# Nanobody variants against a Pseudomonadaceae response regulatory domain

The target is a response regulatory domain-containing protein from Pseudomonadaceae.

Target sequence: MSADAENVVLIVEDEPLILMLLADYLSGVGYRVLQAENGEQAFEILATKPHLDLMITDYRLPGGISGVQIAEPAVKLRPELKVIFISGYPAEIVDSGSPIAAKAPILAKPFTMETLQSQIQELLA

Starting nanobody: QLQLVESGGGLVQAGGSMRLSCAASRNIDNYPMGWHRQAPGKQRELVAKILGDRPEYADSVKGRFTISRDNTKNTVYLQMNSLKVEDTAVYYCAAAEIRTLPTYWGQGTQVTVSS

The predicted pose of the binder on its target:
């Protein structure tokens, strides 16, 4: 996978400086990055049906949208899509009852870029 | 902990110029830095951000504002030209680091643009 094709990552993050930091880091280590600041932008990107290997999303997003509400239809369309949730309160994701939440890694805030990269590598291996 | 202190705000006539400064308490080389603003009764909005030497701007200020940084002085600047009354707001400096979420914020500096 890593040898023959560039992996594509969608980042959904409503804080602009955090999104910039994540996108810069992941682009720097070799991923193609698609960026969304909210659920609406995420759905617009998903509707174009791009190739996508991984979605990294905050659980809580503006407008009462959860990252699970974005990830569920995305995985239905792309069964091989991997998901990482980012949360300051990981218990709320576990308590959501979503099958995706039960399977996807949850990365508790705060975390390091090294931890994020390790999670991605494990997931896409 | 990173501390940010804004300066340079004040009263300016429409069409005028002003430069804001944001002094950081330590090295900012690897931080994405930004300026946000909050007008009365409005939500805080991004104005400009910079990572390394790559700036990005909100559409409402593109071509009029320039963000820059001097890492030897741990300082970020916002040069504001062709100011309009709608640019009146409290301007906040911000910095992000993933290990310390949420974003670091300064206390803000008032910019008032009179017609």
């Amino acid at each position: 996978m890593s040898a023959d094709a560039e992996n594509v990552v969608l980042i959904v993050e409503d804080e602009p400086l955090i999104l910039m930091l994540l996108a810069d880091y992941l682009s720097g280590v070799g991923y193609r990055v698609l960026q969304a600041e909210n659920g609406e932008q995420a759905f617009e990107i998903l509707a174009t049906k791009p190739h996508l290997d991984l979605m990294i999303t905050d659980y809580r997003l503006p407008g009462g949208i959860s990252g699970v509400q974005i990830a569920e239809p995305a995985v239905k369309l792309r069964p091989e899509l991997k998901v990482i949730f980012i949360s300051g309160y990981p218990a709320e994701i576990v308590d959501s009852g979503s099958p995706i939440a039960a399977k996807a890694p949850i990365l508790a805030k705060p975390f390091t870029m090294e931890t994020l990269q390790s999670q991605i590598q494990e997931l896409l291996a | 902990q990173l501390q940010l202190v804004e300066s340079g705000g004040g009263l300016v006539q429409a069409g005028g110029s002003m430069r804001l400064s944001c002094a950081a308490s330590r090295n900012i080389d690897n931080y994405p830095m930004g300026w946000h603003r909050q007008a009365p009764g409005k939500q805080r909005e991004l104005v400009a951000k910079i990572l390394g030497d790559r700036p990005e701007y909100a559409d409402s200020v593109k071509g009029r504002f320039t963000i820059s940084r001097d890492n030897t002085k741990n300082t970020v600047y916002l040069q504001m030209n062709s100011l309009k009354v709608e640019d009146t707001a409290v301007y906040y400096c911000a910095a992000a680091e993933i290990r310390t979420l949420p974003t670091y914020w300064g206390q803000g500096t008032q910019v008032t643009v009179s017609s």

All structures and outcomes here are computed predictions, not measurements.

## Step 1: I98R

Basically, I98R pushes predicted binding sharply downward. In the starting design, I98 in CDR3 lies against a hydrophobic patch made of target L21, L22, F111 and M113. With arginine, the nanobody cannot be placed reliably, so there are no new contacts to read. Presumably a charge is hard to accommodate while this is the side chain covering the patch. The starting design remains the baseline.

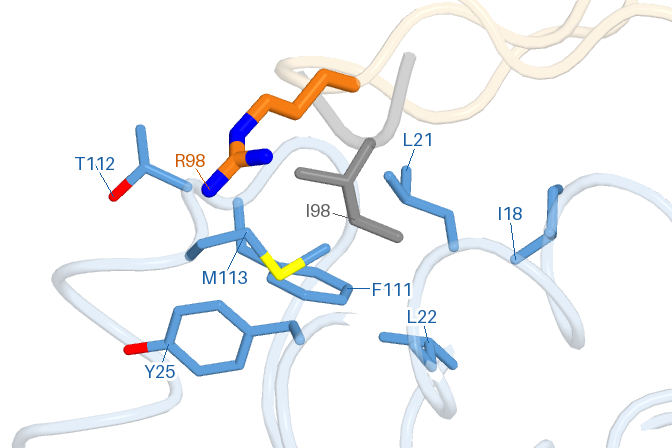
I98R near target L21, L22, F111 and M113, with the old side chain gray, the new one orange and target residues blue. These views use one predicted model apiece and draw its polar contacts as dashes; the discussion ignores those that don't recur across predictions.

## Step 2: E97W/I98N

From what the model says, E97W/I98N likely diminishes binding a great deal. In CDR3, E97 only grazes target L21, whereas I98 covers the hydrophobic patch. The variant has no dependable binding geometry. I suspect the polar asparagine, but the bulky tryptophan could also be responsible. Neither replacement is kept.

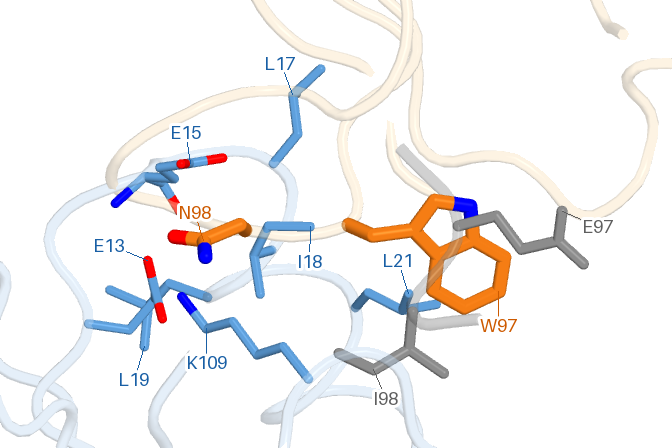
E97W/I98N laid onto the baseline's pose, near target E15, L17, I18 and L21.

## Step 3: P32A

Built from the baseline, the P32A variant is predicted to be the stronger binder. P32 in CDR1 touches target L17 and L21, and alanine keeps only L21. Elsewhere, binder K49 gains a hydrogen bond to the backbone of target P16, and binder L51 and L101 both reach target L21, while binder T103 loses its hydrogen bond to target E15. The smaller, less constrained residue may let the loops settle against the target helix. P32A joins the baseline.

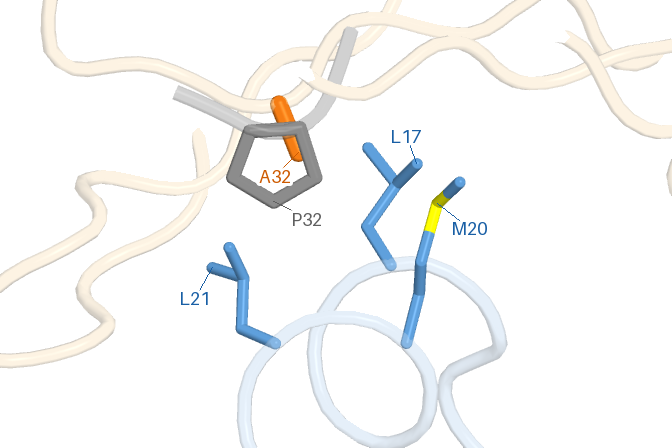
P32A beside target L17, M20 and L21.

## Step 4: M33W

M33W moves predicted binding essentially nowhere. Methionine and tryptophan at this CDR1 position both just brush target L17, so the large ring adds no real interface. Binder K49 loses its hydrogen bond and packing with target P16, and binder E56 leaves target M20. The contacts don't explain why those losses cost so little. The baseline keeps M33.

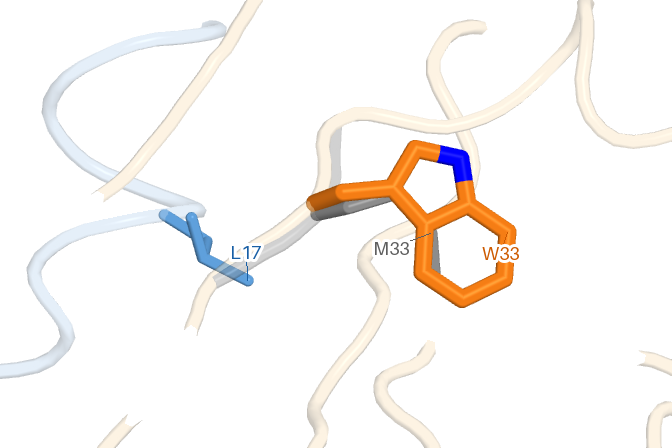
M33W beside target L17.

## Step 5: P102I

According to the model, P102I likely enhances binding. P102 in CDR3 has no consistent contact with the target, but isoleucine rests against target P110. That added nonpolar contact could account for the gain, as could freeing the loop backbone from the proline ring. The baseline now carries P32A/P102I.

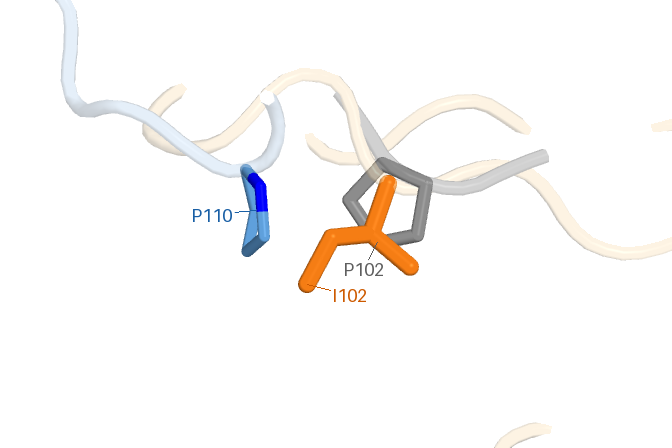
P102I beside target P110.

## Step 6: R99F/L101T

The R99F/L101T variant comes out neither stronger nor weaker than the baseline in the prediction. In CDR3, R99 lies against target T112, forms a salt bridge with target E114 and shares a backbone hydrogen bond with target M113. Phenylalanine retains only the backbone bond. Binder L101, which by now covers target I18, L21, L22, F111 and M113, becomes a threonine reaching just I18 and F111. The thinner contacts don't account for the level result, and neither replacement is carried forward.

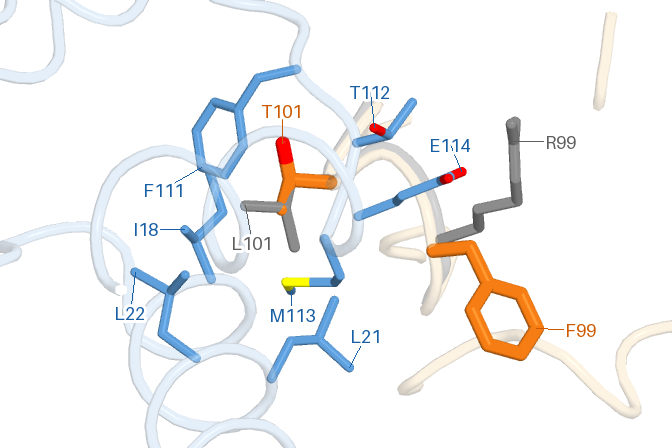
R99F/L101T among target I18, L21, F111, T112, M113 and E114.

## Step 7: G52R/I98R

Basically, G52R/I98R pushes predicted binding upward. G52 in CDR2 has no lasting target contact, while R52 forms a salt bridge with target D24. Binder I98 now touches only target L21, and R98 keeps that contact while also pairing with D24. Binder A32 picks up target L17, and binder I102 and T103 lose target P110 and I18, respectively.

Compare step 1, where I98R alone fares very badly. With binder L101 now on the hydrophobic patch, arginine is plausibly free to lay its aliphatic stem on the target leucine and bring its charge to the aspartate. This step cannot divide the credit between the two replacements, and both enter the baseline.

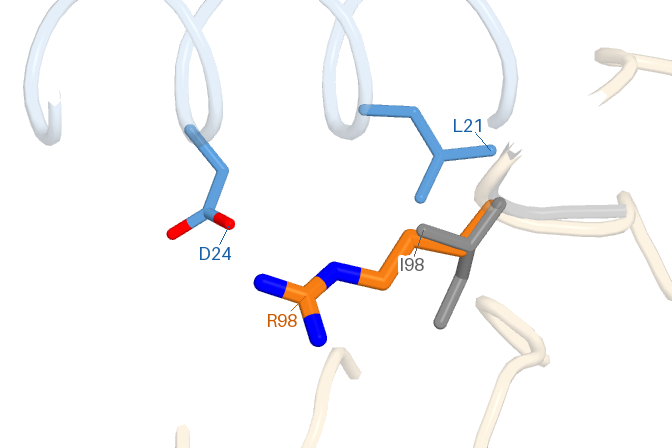
I98R beside target L21 and D24.

## Step 8: R99N

From what the model says, R99N likely has no real effect on binding. Binder R99 shares a backbone hydrogen bond with target M113, whereas asparagine merely skims target F111 and T112. Binder R98 gains packing with target M113 and binder T103 hydrogen-bonds to target E15, which may offset the loss. R99 stays.

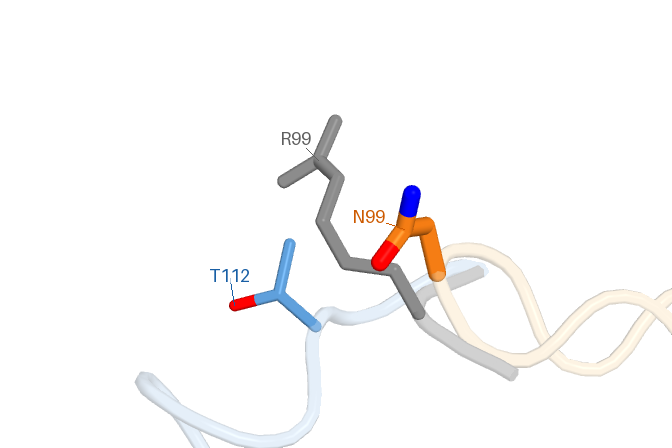
R99N beside target T112.

## Step 9: L51R

Made from the baseline, the L51R variant is the weaker binder in the model. L51 in CDR2 sits against target M20, L21 and D24. Arginine keeps the first two and makes a salt bridge with D24. Binder R98 gains target Y25 and binder T103 bonds to target E15, but the backbone bond from binder R99 to target M113 goes. Target D24 already has binder R52, R54 and R98 around it, so another charge probably adds too little to replace a well-fitted leucine. L51 stays.

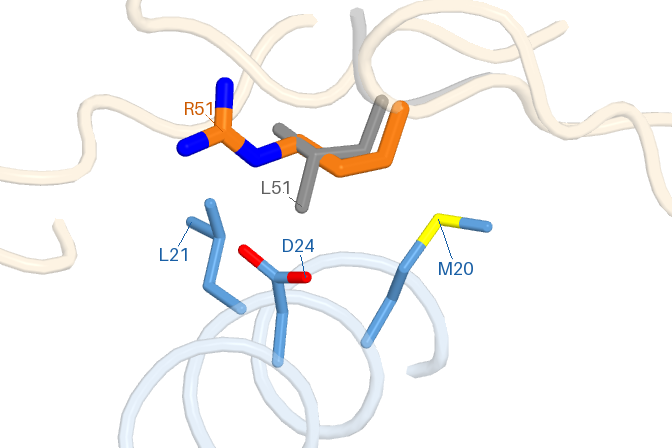
L51R against target M20, L21 and D24.

## Step 10: L51Y/L101D

L51Y/L101D drives predicted binding far downward. The baseline has L51 on the target's M20, L21 and D24, and L101 on the target's L21, F111 and M113. With both replaced, no trustworthy complex emerges. A carboxylate on the hydrophobic patch would be costly to desolvate, and tyrosine may crowd the helix, but the effects cannot be separated. The baseline is unchanged.

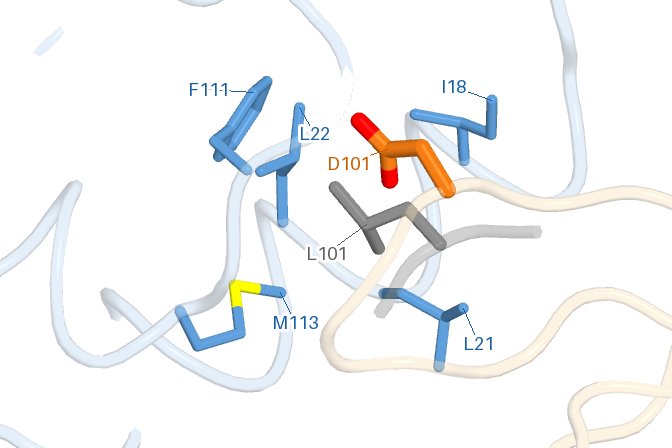
L101D laid onto the baseline's pose, near target L21, F111 and M113.

## Step 11: R52Y

The model suggests that R52Y leaves binding about where it is. Binder R52 loses its salt bridge to target D24, and tyrosine scarcely reaches that residue. The bridge seems dispensable, perhaps because binder R54 and R98 pair with the same aspartate. The baseline keeps R52.

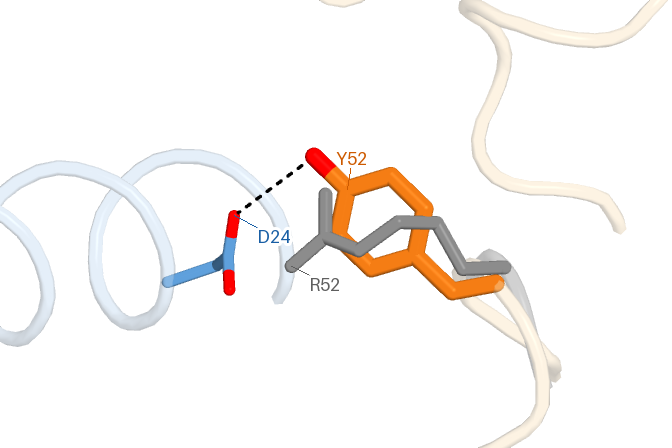
R52Y beside target D24.

## Step 12: R99K

The R99K variant is predicted to bind neither more nor less strongly than the baseline. Lysine preserves both the positive charge and the hydrogen bond to target M113. That bond runs from backbone to backbone, which fits the apparent indifference of this CDR3 position to its side chain. R99K is not adopted.

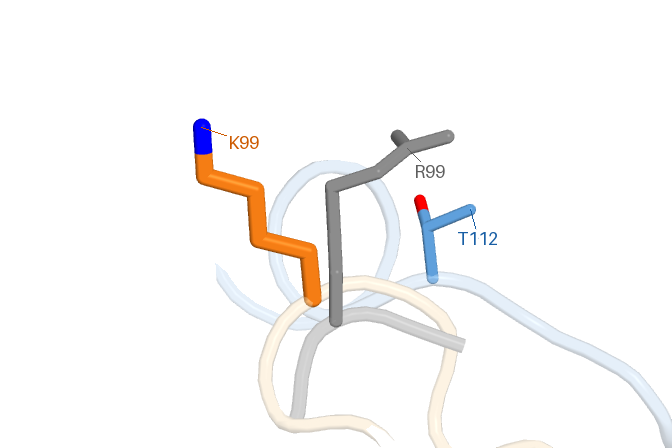
R99K beside target T112.

## Step 13: L101Y

Basically, L101Y pushes modelled binding downward. Binder L101 contacts target L21, F111 and M113, and tyrosine keeps the last two while trading L21 for I18 and L22. Binder T103 gains its hydrogen bond to target E15, and binder R99 loses its backbone bond to target M113. That same exchange is harmless in step 8, so I suspect the larger ring itself fits the patch less well. L101 stays.

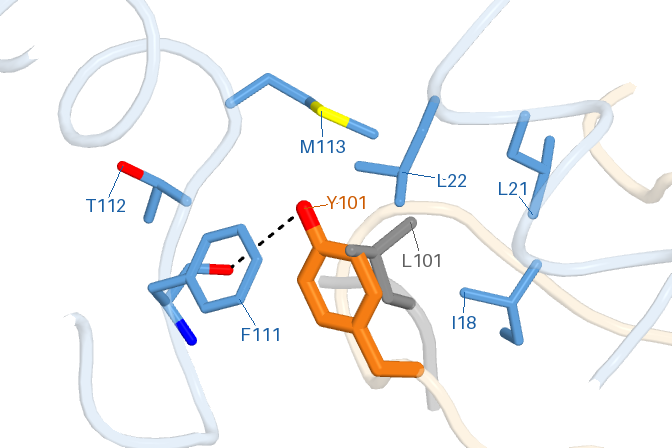
L101Y among target I18, L21, L22, F111 and M113.

## Step 14: I50M

Going by the model, I50M likely makes no difference to binding. Either side chain at this CDR2 position has only a glancing contact with target M20, so there is apparently little to gain or lose. The baseline keeps I50.

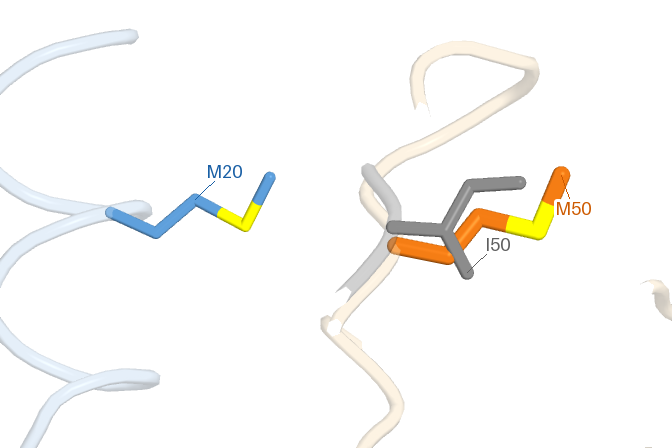
I50M beside target M20.

## Step 15: A96Y

Built on the baseline, the A96Y variant is expected to be the weaker binder. A96 in CDR3 sits against target L17. Tyrosine touches more, packing with target E15, L17 and I18 and hydrogen-bonding to E15. However, binder A32, K49 and E56 lose their packing with target L17, P16 and M20, respectively. The ring may act as a wedge, gaining local contacts while lifting its neighbours off the helix. A96 stays.

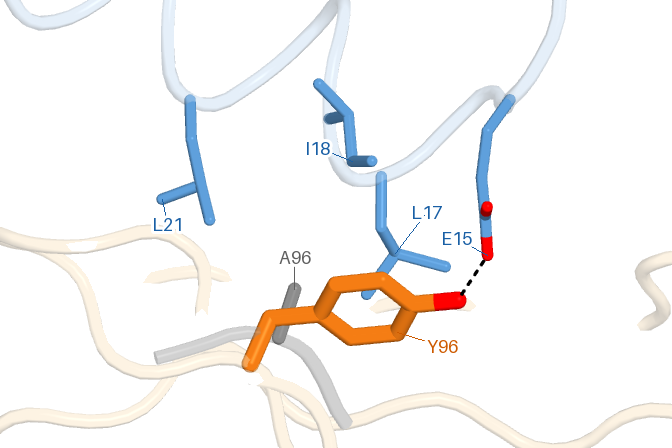
A96Y among target E15, L17, I18 and L21.

## Step 16: R52K

R52K pushes predicted binding neither up nor down. Lysine in CDR2 makes the same salt bridge to target D24 as arginine does. Together with the tyrosine in step 11, this suggests a permissive position. R52 remains in the baseline.

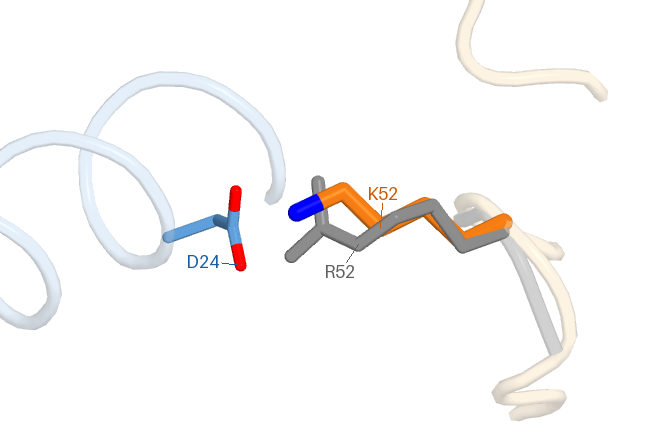
R52K beside target D24.

## Step 17: G34R/L101P

From what the model says, G34R/L101P likely weakens binding severely. G34 in CDR1 lies just within reach of target L17, and binder L101 covers target L21, F111 and M113. The variant finds no convincing placement. Arginine may lack room where glycine sat, and proline could distort CDR3 while removing the leucine's packing, so either might be responsible. Both are dropped.

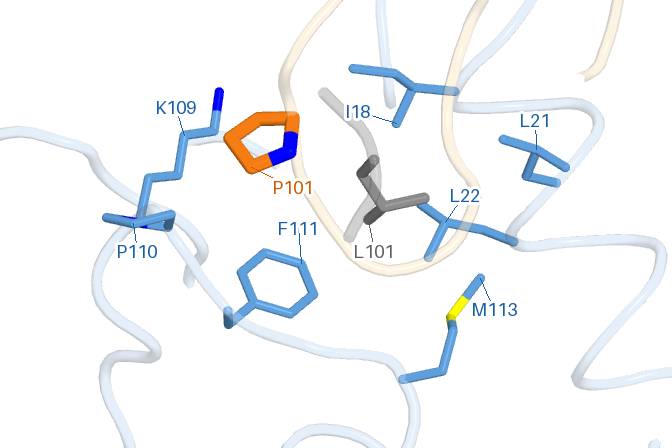
L101P laid onto the baseline's pose, near target I18, L21, F111 and M113.

## Step 18: R98M

The R98M variant is computed to be about as strong a binder as the baseline. Methionine keeps the packing against target L21 and gives up the salt bridge to target D24. In this setting, then, the charge on binder R98 looks optional, possibly because other arginines still serve the aspartate. The baseline keeps R98.

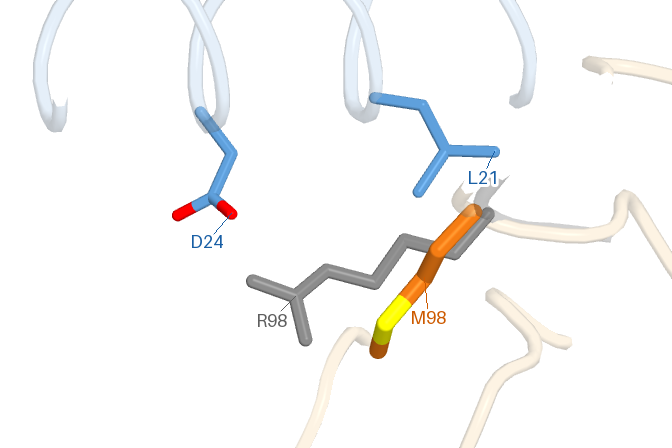
R98M beside target L21 and D24.

## Step 19: L51V

Basically, L51V sends predicted binding downward. Valine in CDR2 still touches target M20 and D24 but loses the leucine's contact with target L21. Being hydrophobic is apparently not enough here. Since the longer, charged arginine also falls short, the position seems to need both reach and a nonpolar tip. L51 stays.

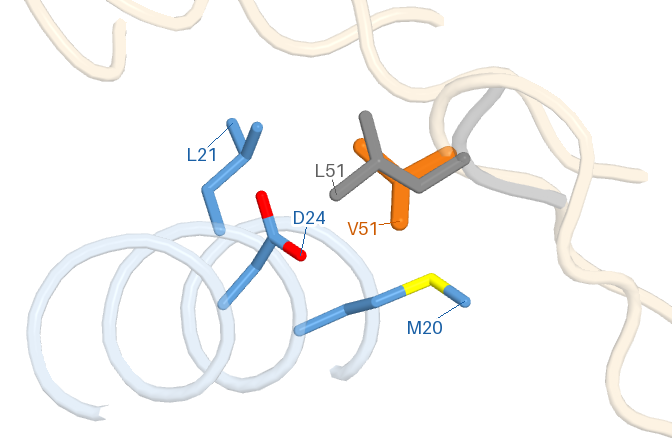
L51V against target M20, L21 and D24.

## The best design and what the target wants

The best design is P32A/G52R/I98R/P102I. It is predicted to bind far better than the starting nanobody, with a confidently modelled interface.

Final sequence: QLQLVESGGGLVQAGGSMRLSCAASRNIDNYAMGWHRQAPGKQRELVAKILRDRPEYADSVKGRFTISRDNTKNTVYLQMNSLKVEDTAVYYCAAAERRTLITYWGQGTQVTVSS

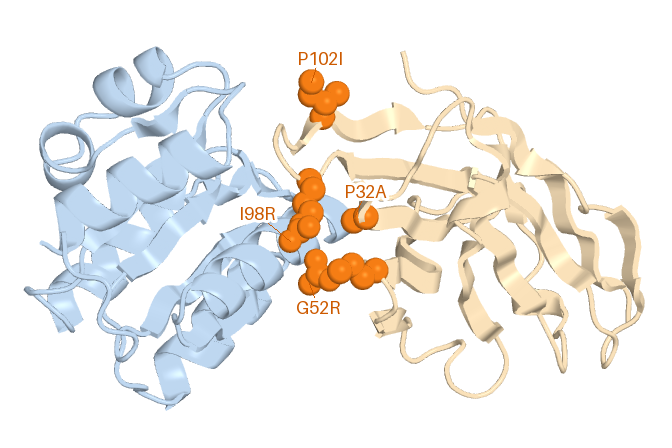
The final complex, with the target pale blue, the binder pale orange and side chains that differ from the start as orange spheres.

The predictions favor close nonpolar packing on the target's helical P16, L17, M20 and L21, extending to F111 and M113. Leucine is the best residue tried at binder position 51, and nothing tried beats it at 101, although threonine there holds level alongside R99F. Small residues suit binder positions 32 and 96, facing target L17. Binder L46, K49 and E56, never varied, complete the contact around target P16 and M20. Isoleucine is preferred to proline at binder position 102, although its contact with target P110 does not persist.

Target D24 takes salt bridges from binder R52, R54 and R98, but the charge at either 52 or 98 can be removed singly at little predicted cost. Binder position 99 meets target M113 through its backbone and tolerates several side chains.

The predictions argue against tyrosine at binder positions 96 and 101, a shorter or positively charged residue at 51, and probably a charge on whichever CDR3 side chain covers the hydrophobic patch. They favor a good fit across the whole interface over extra contacts at one residue.